Side-chain recognition between a nanobody and a BrnT family toxin

The target is a BrnT family toxin from Chloroflexota, or one domain of it: MNRRIESFLWLDWVVEKIEEKHGVTLEEVEEAFFNPPHKVRRCASEKYQLFGRSKNGRYLFIVFAWVGHSVKVITARDMTEAERRYYQRK

The starting binder is a nanobody: QVQLVESGGALVQPGGSLRLSCAASGFTYPPRYMRWYRQAPGKEREWVAGIITSTGSTSYEDSVEGRFTISRDDARNTVYLQMNSLKPEDTAVYYCAATAKSTPGLYVSYWGQGTQVTVSS

The site combines a strand, target Ser7 to Leu11, with helices bearing hydrophobic Val15, Leu26 and Phe34 and acidic Asp12, Glu27, Glu30 and Glu31. All structures and outcomes here are predicted, and none comes from experiment. Numbering runs sequentially along each chain, not by an antibody scheme. Replacements are always in the binder, and each variant is made from the incumbent, the best design so far.

The first variant carries Tyr107→Phe in CDR3. The starting design has no reliable pose, so its residues have no assignable contacts. This binder is predicted to bind more weakly than the incumbent. It also lacks a pose, leaving the cost of removing the hydroxyl unexplained.

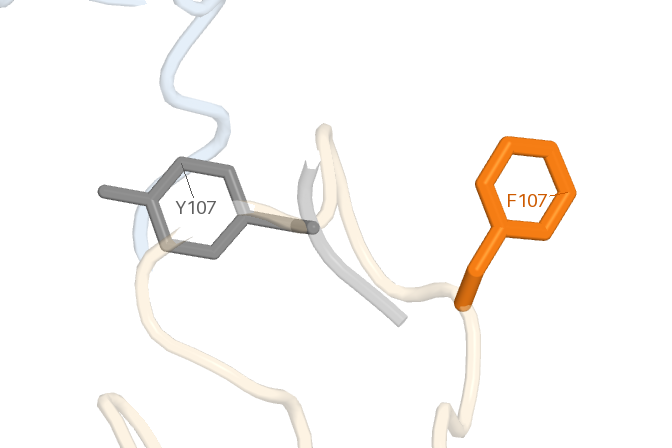
Tyr107→Phe, with the old binder laid onto the new pose, the old side chain gray and the new orange; target residues, blue in close-ups, are too distant to appear. Throughout, dashed lines are the polar contacts of just the one model drawn; a bond that most other predictions lack is treated as absent in the text.

In the Gly105→Tyr, Leu106→Trp variant, the modelled interaction is weakened. The two added aromatic groups in CDR3 produce no settled complex.

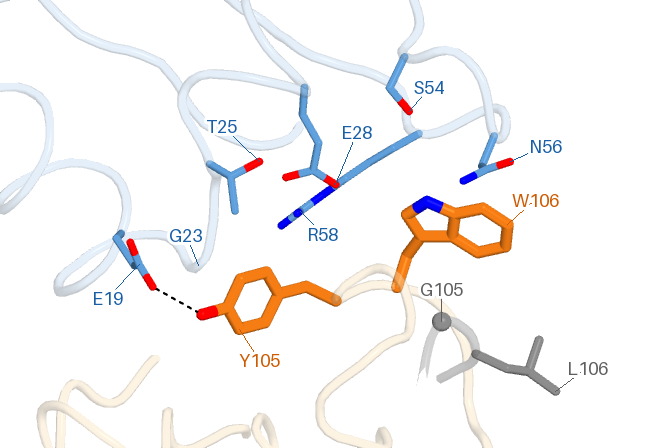
Gly105→Tyr and Leu106→Trp, with the old binder overlaid on the new pose, near target Glu19, Thr25 and Arg58.

Calculations indicate that Gly105→Ile alone disfavors complex formation. No dependable structure shows why.

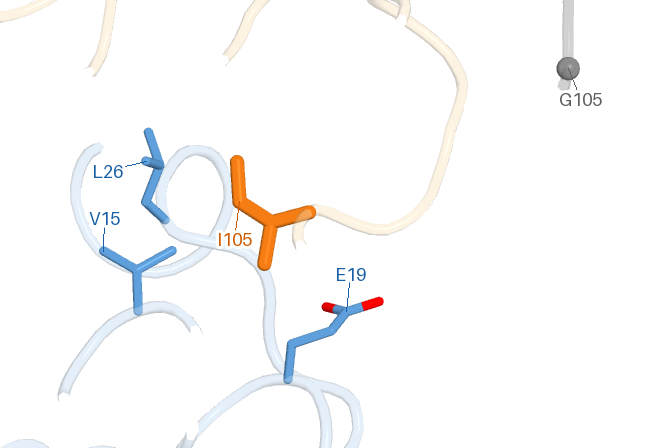
Gly105→Ile, similarly overlaid, near target Val15, Glu19 and Leu26.

Against the incumbent, the variant pairing Tyr33→Arg in CDR1 with Ser109→Asn in CDR3 loses on predicted affinity. Its placement is uncertain too, and the starting design stays.

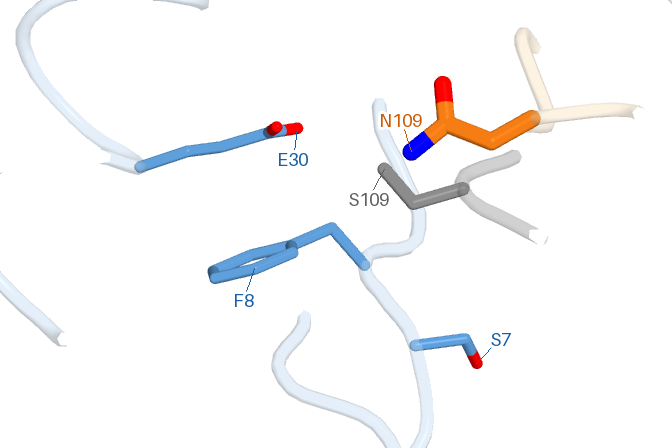
Ser109→Asn beside target Ser7, Phe8 and Glu30.

Under Tyr33→His together with Thr53→Ile in CDR2, predicted affinity moves upward, and both replacements are carried forward. A defined pose emerges, with binder His33 resting against target Glu27 and hydrogen-bonding to Glu30. Binder Ile53 makes no persistent contact. A compact hydrogen-bond donor plausibly suits this acidic helix, but the contributions of the two replacements cannot be separated.

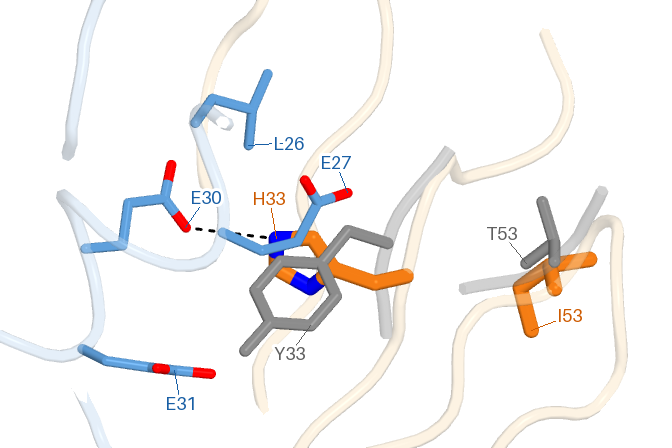
Tyr33→His and Thr53→Ile with target Leu26, Glu27, Glu30 and Glu31.

Tyr107→Phe is now evaluated in the new incumbent, where the tyrosine pairs its backbone with target Trp10 and nestles among Trp10, Asp12, Val15 and Leu26. This binder is expected to bind far more weakly, and its pose becomes uncertain. Only the hydroxyl is removed, so that group appears important, although the contacts reveal no hydrogen bond for it.

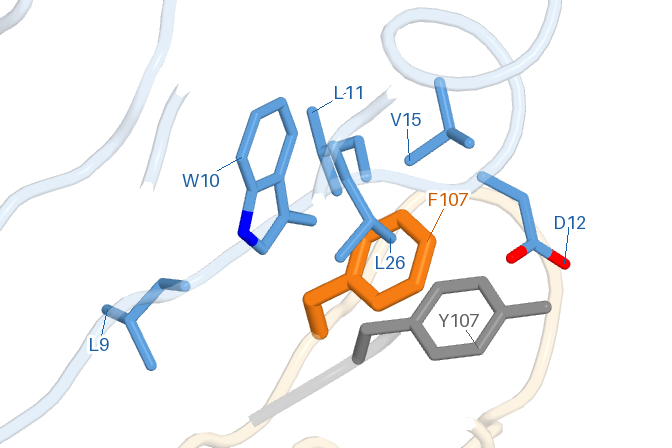
Tyr107→Phe, laid onto the earlier pose, among target Trp10, Asp12, Val15 and Leu26.

Ser109→Tyr replaces a serine that hydrogen-bonds to target Ser7 and Phe8 through both backbone and side chain. In this variant, the computed interaction is greatly weakened and no clear pose survives. A large, rigid ring may fit poorly so close to the target strand.

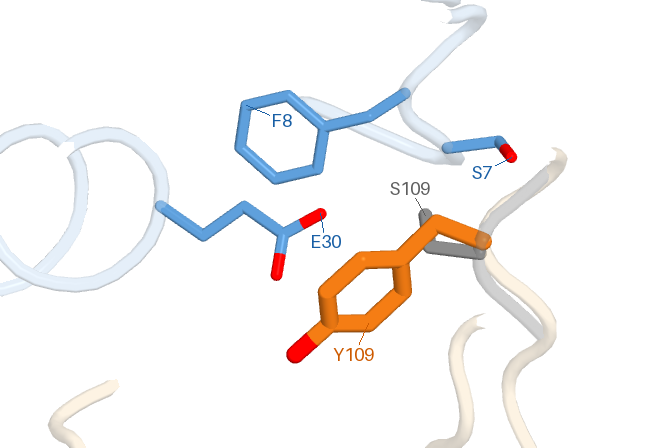
Ser109→Tyr beside target Ser7, Phe8 and Glu30.

Tyr107→Val removes the ring lying against target Trp10, Val15 and Leu26. Calculations indicate that it strongly disfavors complex formation, and the pose is again lost. Valine is probably too short to span this patch, and it has no polar tip.

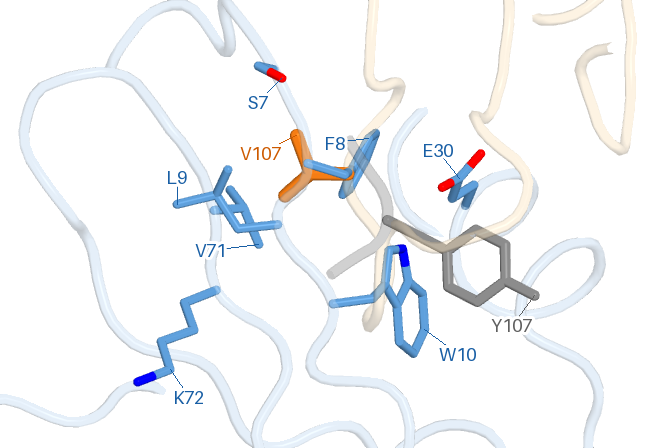
Tyr107→Val, laid onto the earlier pose, near target Phe8, Leu9, Trp10 and Glu30.

Lys101→Tyr and Val108→Thr alter a lysine salt-bridged to target Asp12 and a valine touching target Leu9. Against the incumbent, this variant loses on predicted affinity. The tyrosine lies against Asp12 and hydrogen-bonds to it, and the threonine still meets Leu9. Binder Leu106 gains contact with target Trp10, while binder Thr99 loses its hydrogen bond to target Glu30. Giving up the charge pair is one likely cost, though it is not tested alone.

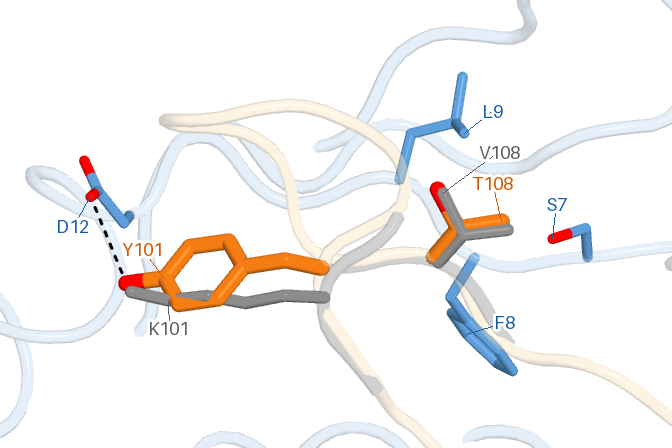
Lys101→Tyr and Val108→Thr with target Ser7, Phe8, Leu9 and Asp12.

His33→Tyr and Leu106→Gln replace the histidine at target Glu27 and Glu30 and a leucine that only grazes target Trp10, Leu11 and Asp12. Under this pair, predicted affinity moves sharply downward. No trustworthy pose remains to show which replacement is responsible.

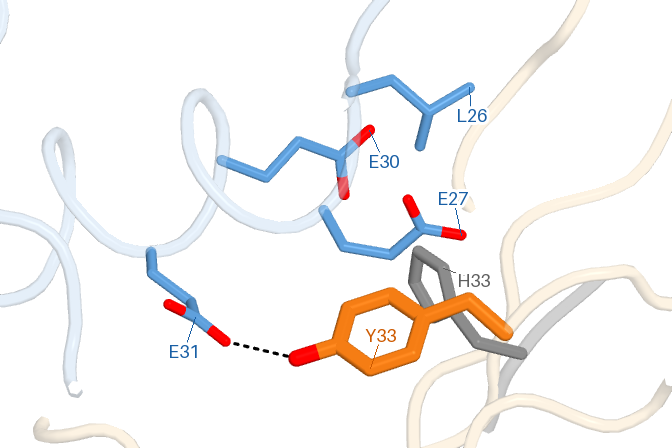
His33→Tyr beside target Leu26, Glu27, Glu30 and Glu31.

His33→Tyr is next evaluated with Leu106→Tyr, affecting the same contacts. This binder is predicted to bind far more weakly than the incumbent and cannot be placed reliably. The loss of His33, common to both variants, is a reasonable suspect, but position 106 changes each time too.

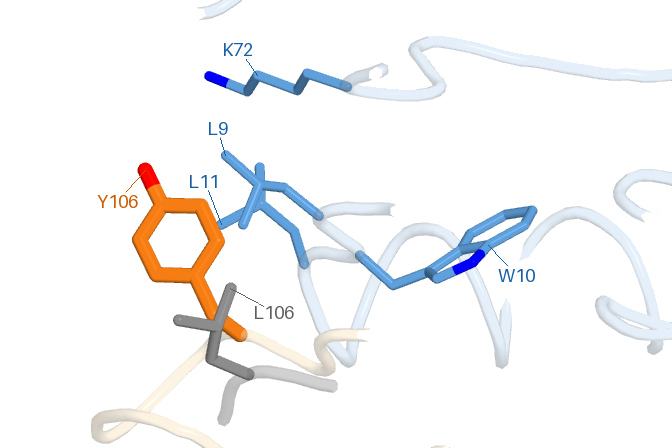
Leu106→Tyr near target Leu9, Trp10, Leu11 and Lys72.

Leu106→Ile and Ser109→Met replace the lightly engaged leucine and the serine bonded to target Ser7 and Phe8. In this variant, the modelled interaction is strengthened, and it becomes the incumbent. The isoleucine settles against target Leu9. The methionine gives up serine's side-chain hydrogen bonds but keeps those of the backbone, and it touches both target Phe8 and Glu30. Binder Ile52 gains contact with target Glu27, while binder Val108 leaves Leu9. Added nonpolar contact may outweigh the lost bonds, with flexible methionine fitting where tyrosine apparently does not.

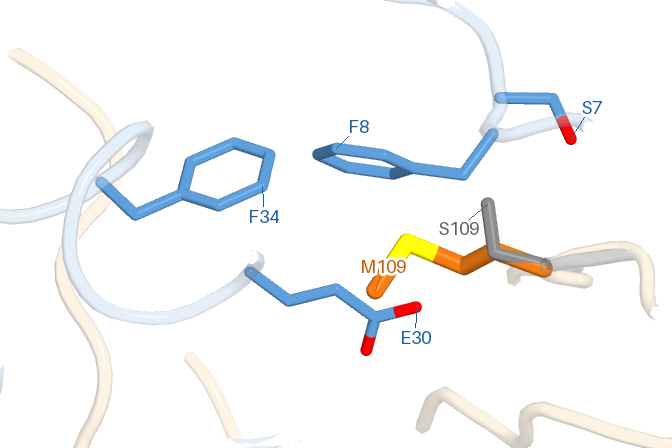
Ser109→Met with target Ser7, Phe8, Glu30 and Phe34.

Tyr107→His and Val108→Ile change the ring on target Trp10, Val15 and Leu26 and a valine now just brushing target Ser7 and Phe8. Calculations indicate that the pair disfavors complex formation. The histidine keeps the Trp10 contacts and hydrogen-bonds to target Asp12, as do the backbones of binder Gly105 and Ile106. However, packing against Val15 and Leu26 disappears, Ile108 remains marginal, and binder Asp62 loses a salt bridge to target Lys55. The new hydrogen bonds seem not to repay these losses.

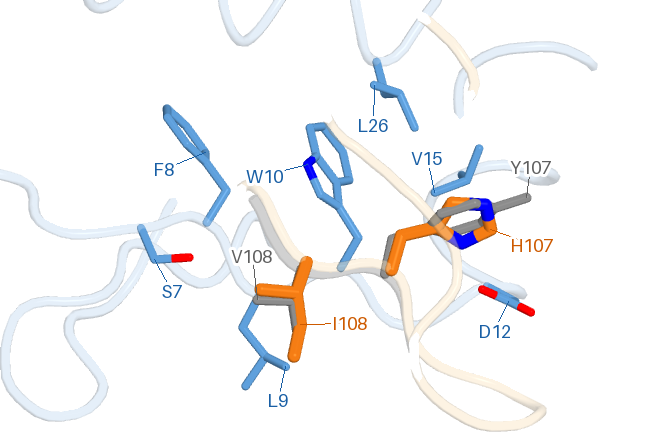
Tyr107→His and Val108→Ile with target Leu9, Trp10, Asp12, Val15 and Leu26.

Tyr107→Met and Val108→Gln replace the same two residues. Against the incumbent, this variant loses on computed affinity. The glutamine reaches target Leu9, but the methionine retains only the backbone bond to target Trp10. A flexible hydrophobic chain seems a poor substitute for the broad face of tyrosine.

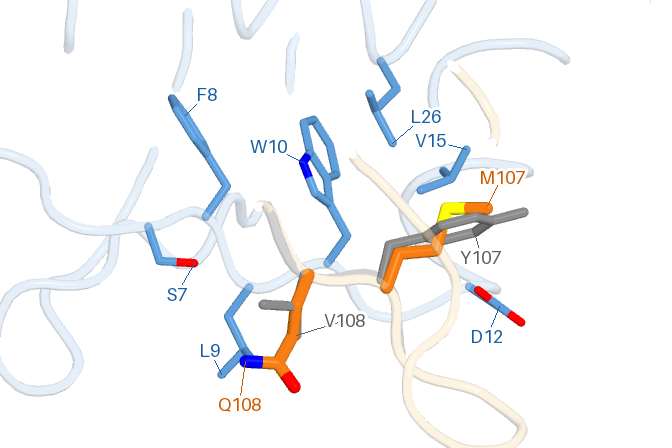
Tyr107→Met and Val108→Gln with target Leu9, Trp10, Val15 and Leu26.

His33→Tyr and Met109→Phe replace the histidine at target Glu27 and Glu30 and the methionine spanning target Phe8 and Glu30. Under these replacements, predicted affinity moves downward. The tyrosine keeps the histidine's partners and adds target Leu26, while the phenylalanine lies along target Ser7 and Phe8 but leaves Glu30. Binder Trp111 gains contacts with target Ile5 and Glu6, whereas binder Ile52 loses target Glu27, and binder Tyr60 and Asp62 lose target Lys55. The larger rings may shift the whole nanobody, trading one edge of the interface for another.

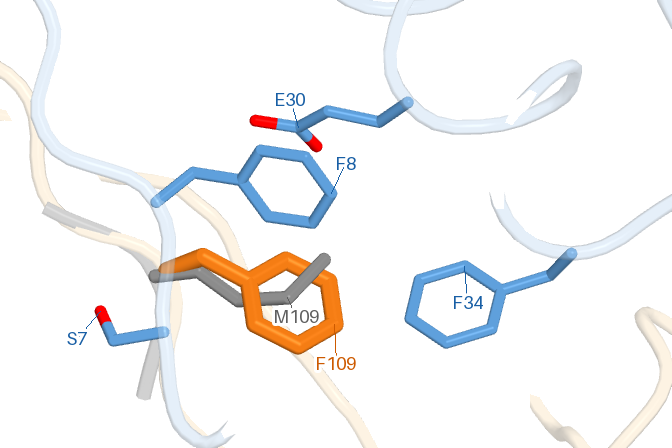
Met109→Phe with target Ser7, Phe8, Glu30 and Phe34.

Gly105→Leu is evaluated at a glycine whose backbone hydrogen-bonds to that of target Asp12. This binder is predicted to bind more strongly than the incumbent and takes its place. The leucine keeps that bond and adds no contact, so the contacts do not explain the gain. It might restrain the loop, but the earlier losses with isoleucine and tyrosine here, in a different background, caution against assuming that any larger residue would serve.

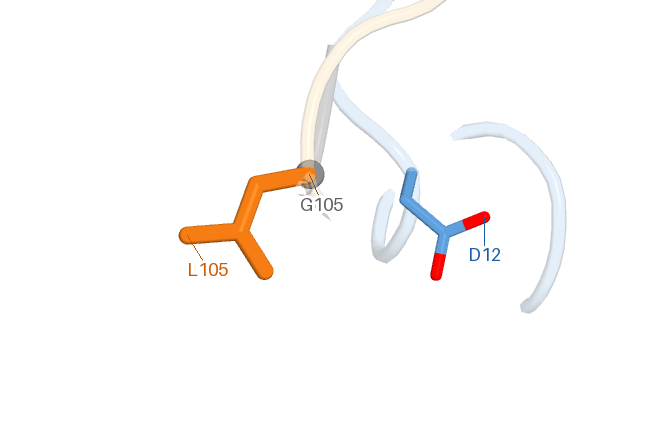
Gly105→Leu beside target Asp12.

Ile106→Leu reverts a residue that now only skims target Leu9, Trp10 and Leu11. In this variant, the computed interaction is weakened. The leucine leans on Leu11, while binder Arg32 loses its packing against target Glu27. This single replacement isolates a preference for isoleucine, perhaps because β-branching favors an extended backbone beside the target strand.

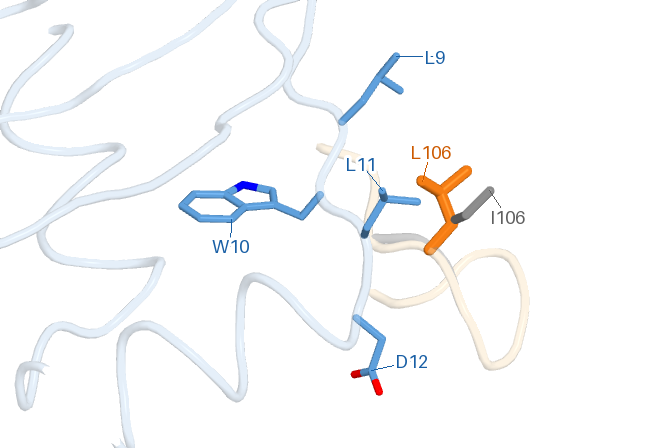
Ile106→Leu with target Leu9, Trp10, Leu11 and Asp12.

The best design overall carries Tyr33→His, Thr53→Ile, Gly105→Leu, Leu106→Ile and Ser109→Met: QVQLVESGGALVQPGGSLRLSCAASGFTYPPRHMRWYRQAPGKEREWVAGIIISTGSTSYEDSVEGRFTISRDDARNTVYLQMNSLKPEDTAVYYCAATAKSTPLIYVMYWGQGTQVTVSS

It is predicted to bind far better than the starting design, although its modelled interface is only moderately certain.

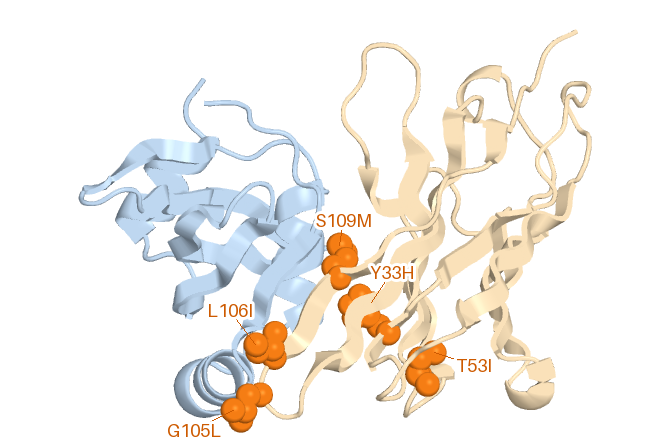
The final complex, with the target pale blue, the binder pale orange and the side chains that differ from the start as orange spheres.

The predictions favor a CDR3 that follows the target strand, with the backbones of binder residues 105, 107 and 109 bonded to target Asp12, Trp10 and Phe8, respectively. Position 107 calls for tyrosine, which covers target Trp10, Val15 and Leu26. Leucine at 105 and isoleucine at 106 each help despite little side-chain contact. Flexible methionine at 109 and compact histidine at 33 are also favored, though their gains come only from paired replacements.

Around this core, the modelled complex meets acidic target residues with cations and hydrogen-bond donors: binder Arg32 at Glu27, Arg35 at Glu30 and Glu31, His33 and Thr99 at Glu30, and Lys101 at Asp12. Binder framework residues Tyr37, Arg45 and Trp111, never varied here, gather around target Phe34. The predictions argue against replacing Tyr107, even with phenylalanine, and against aromatic bulk at 109. Less conclusively, they also discourage restoring tyrosine at 33 or removing the charge at 101.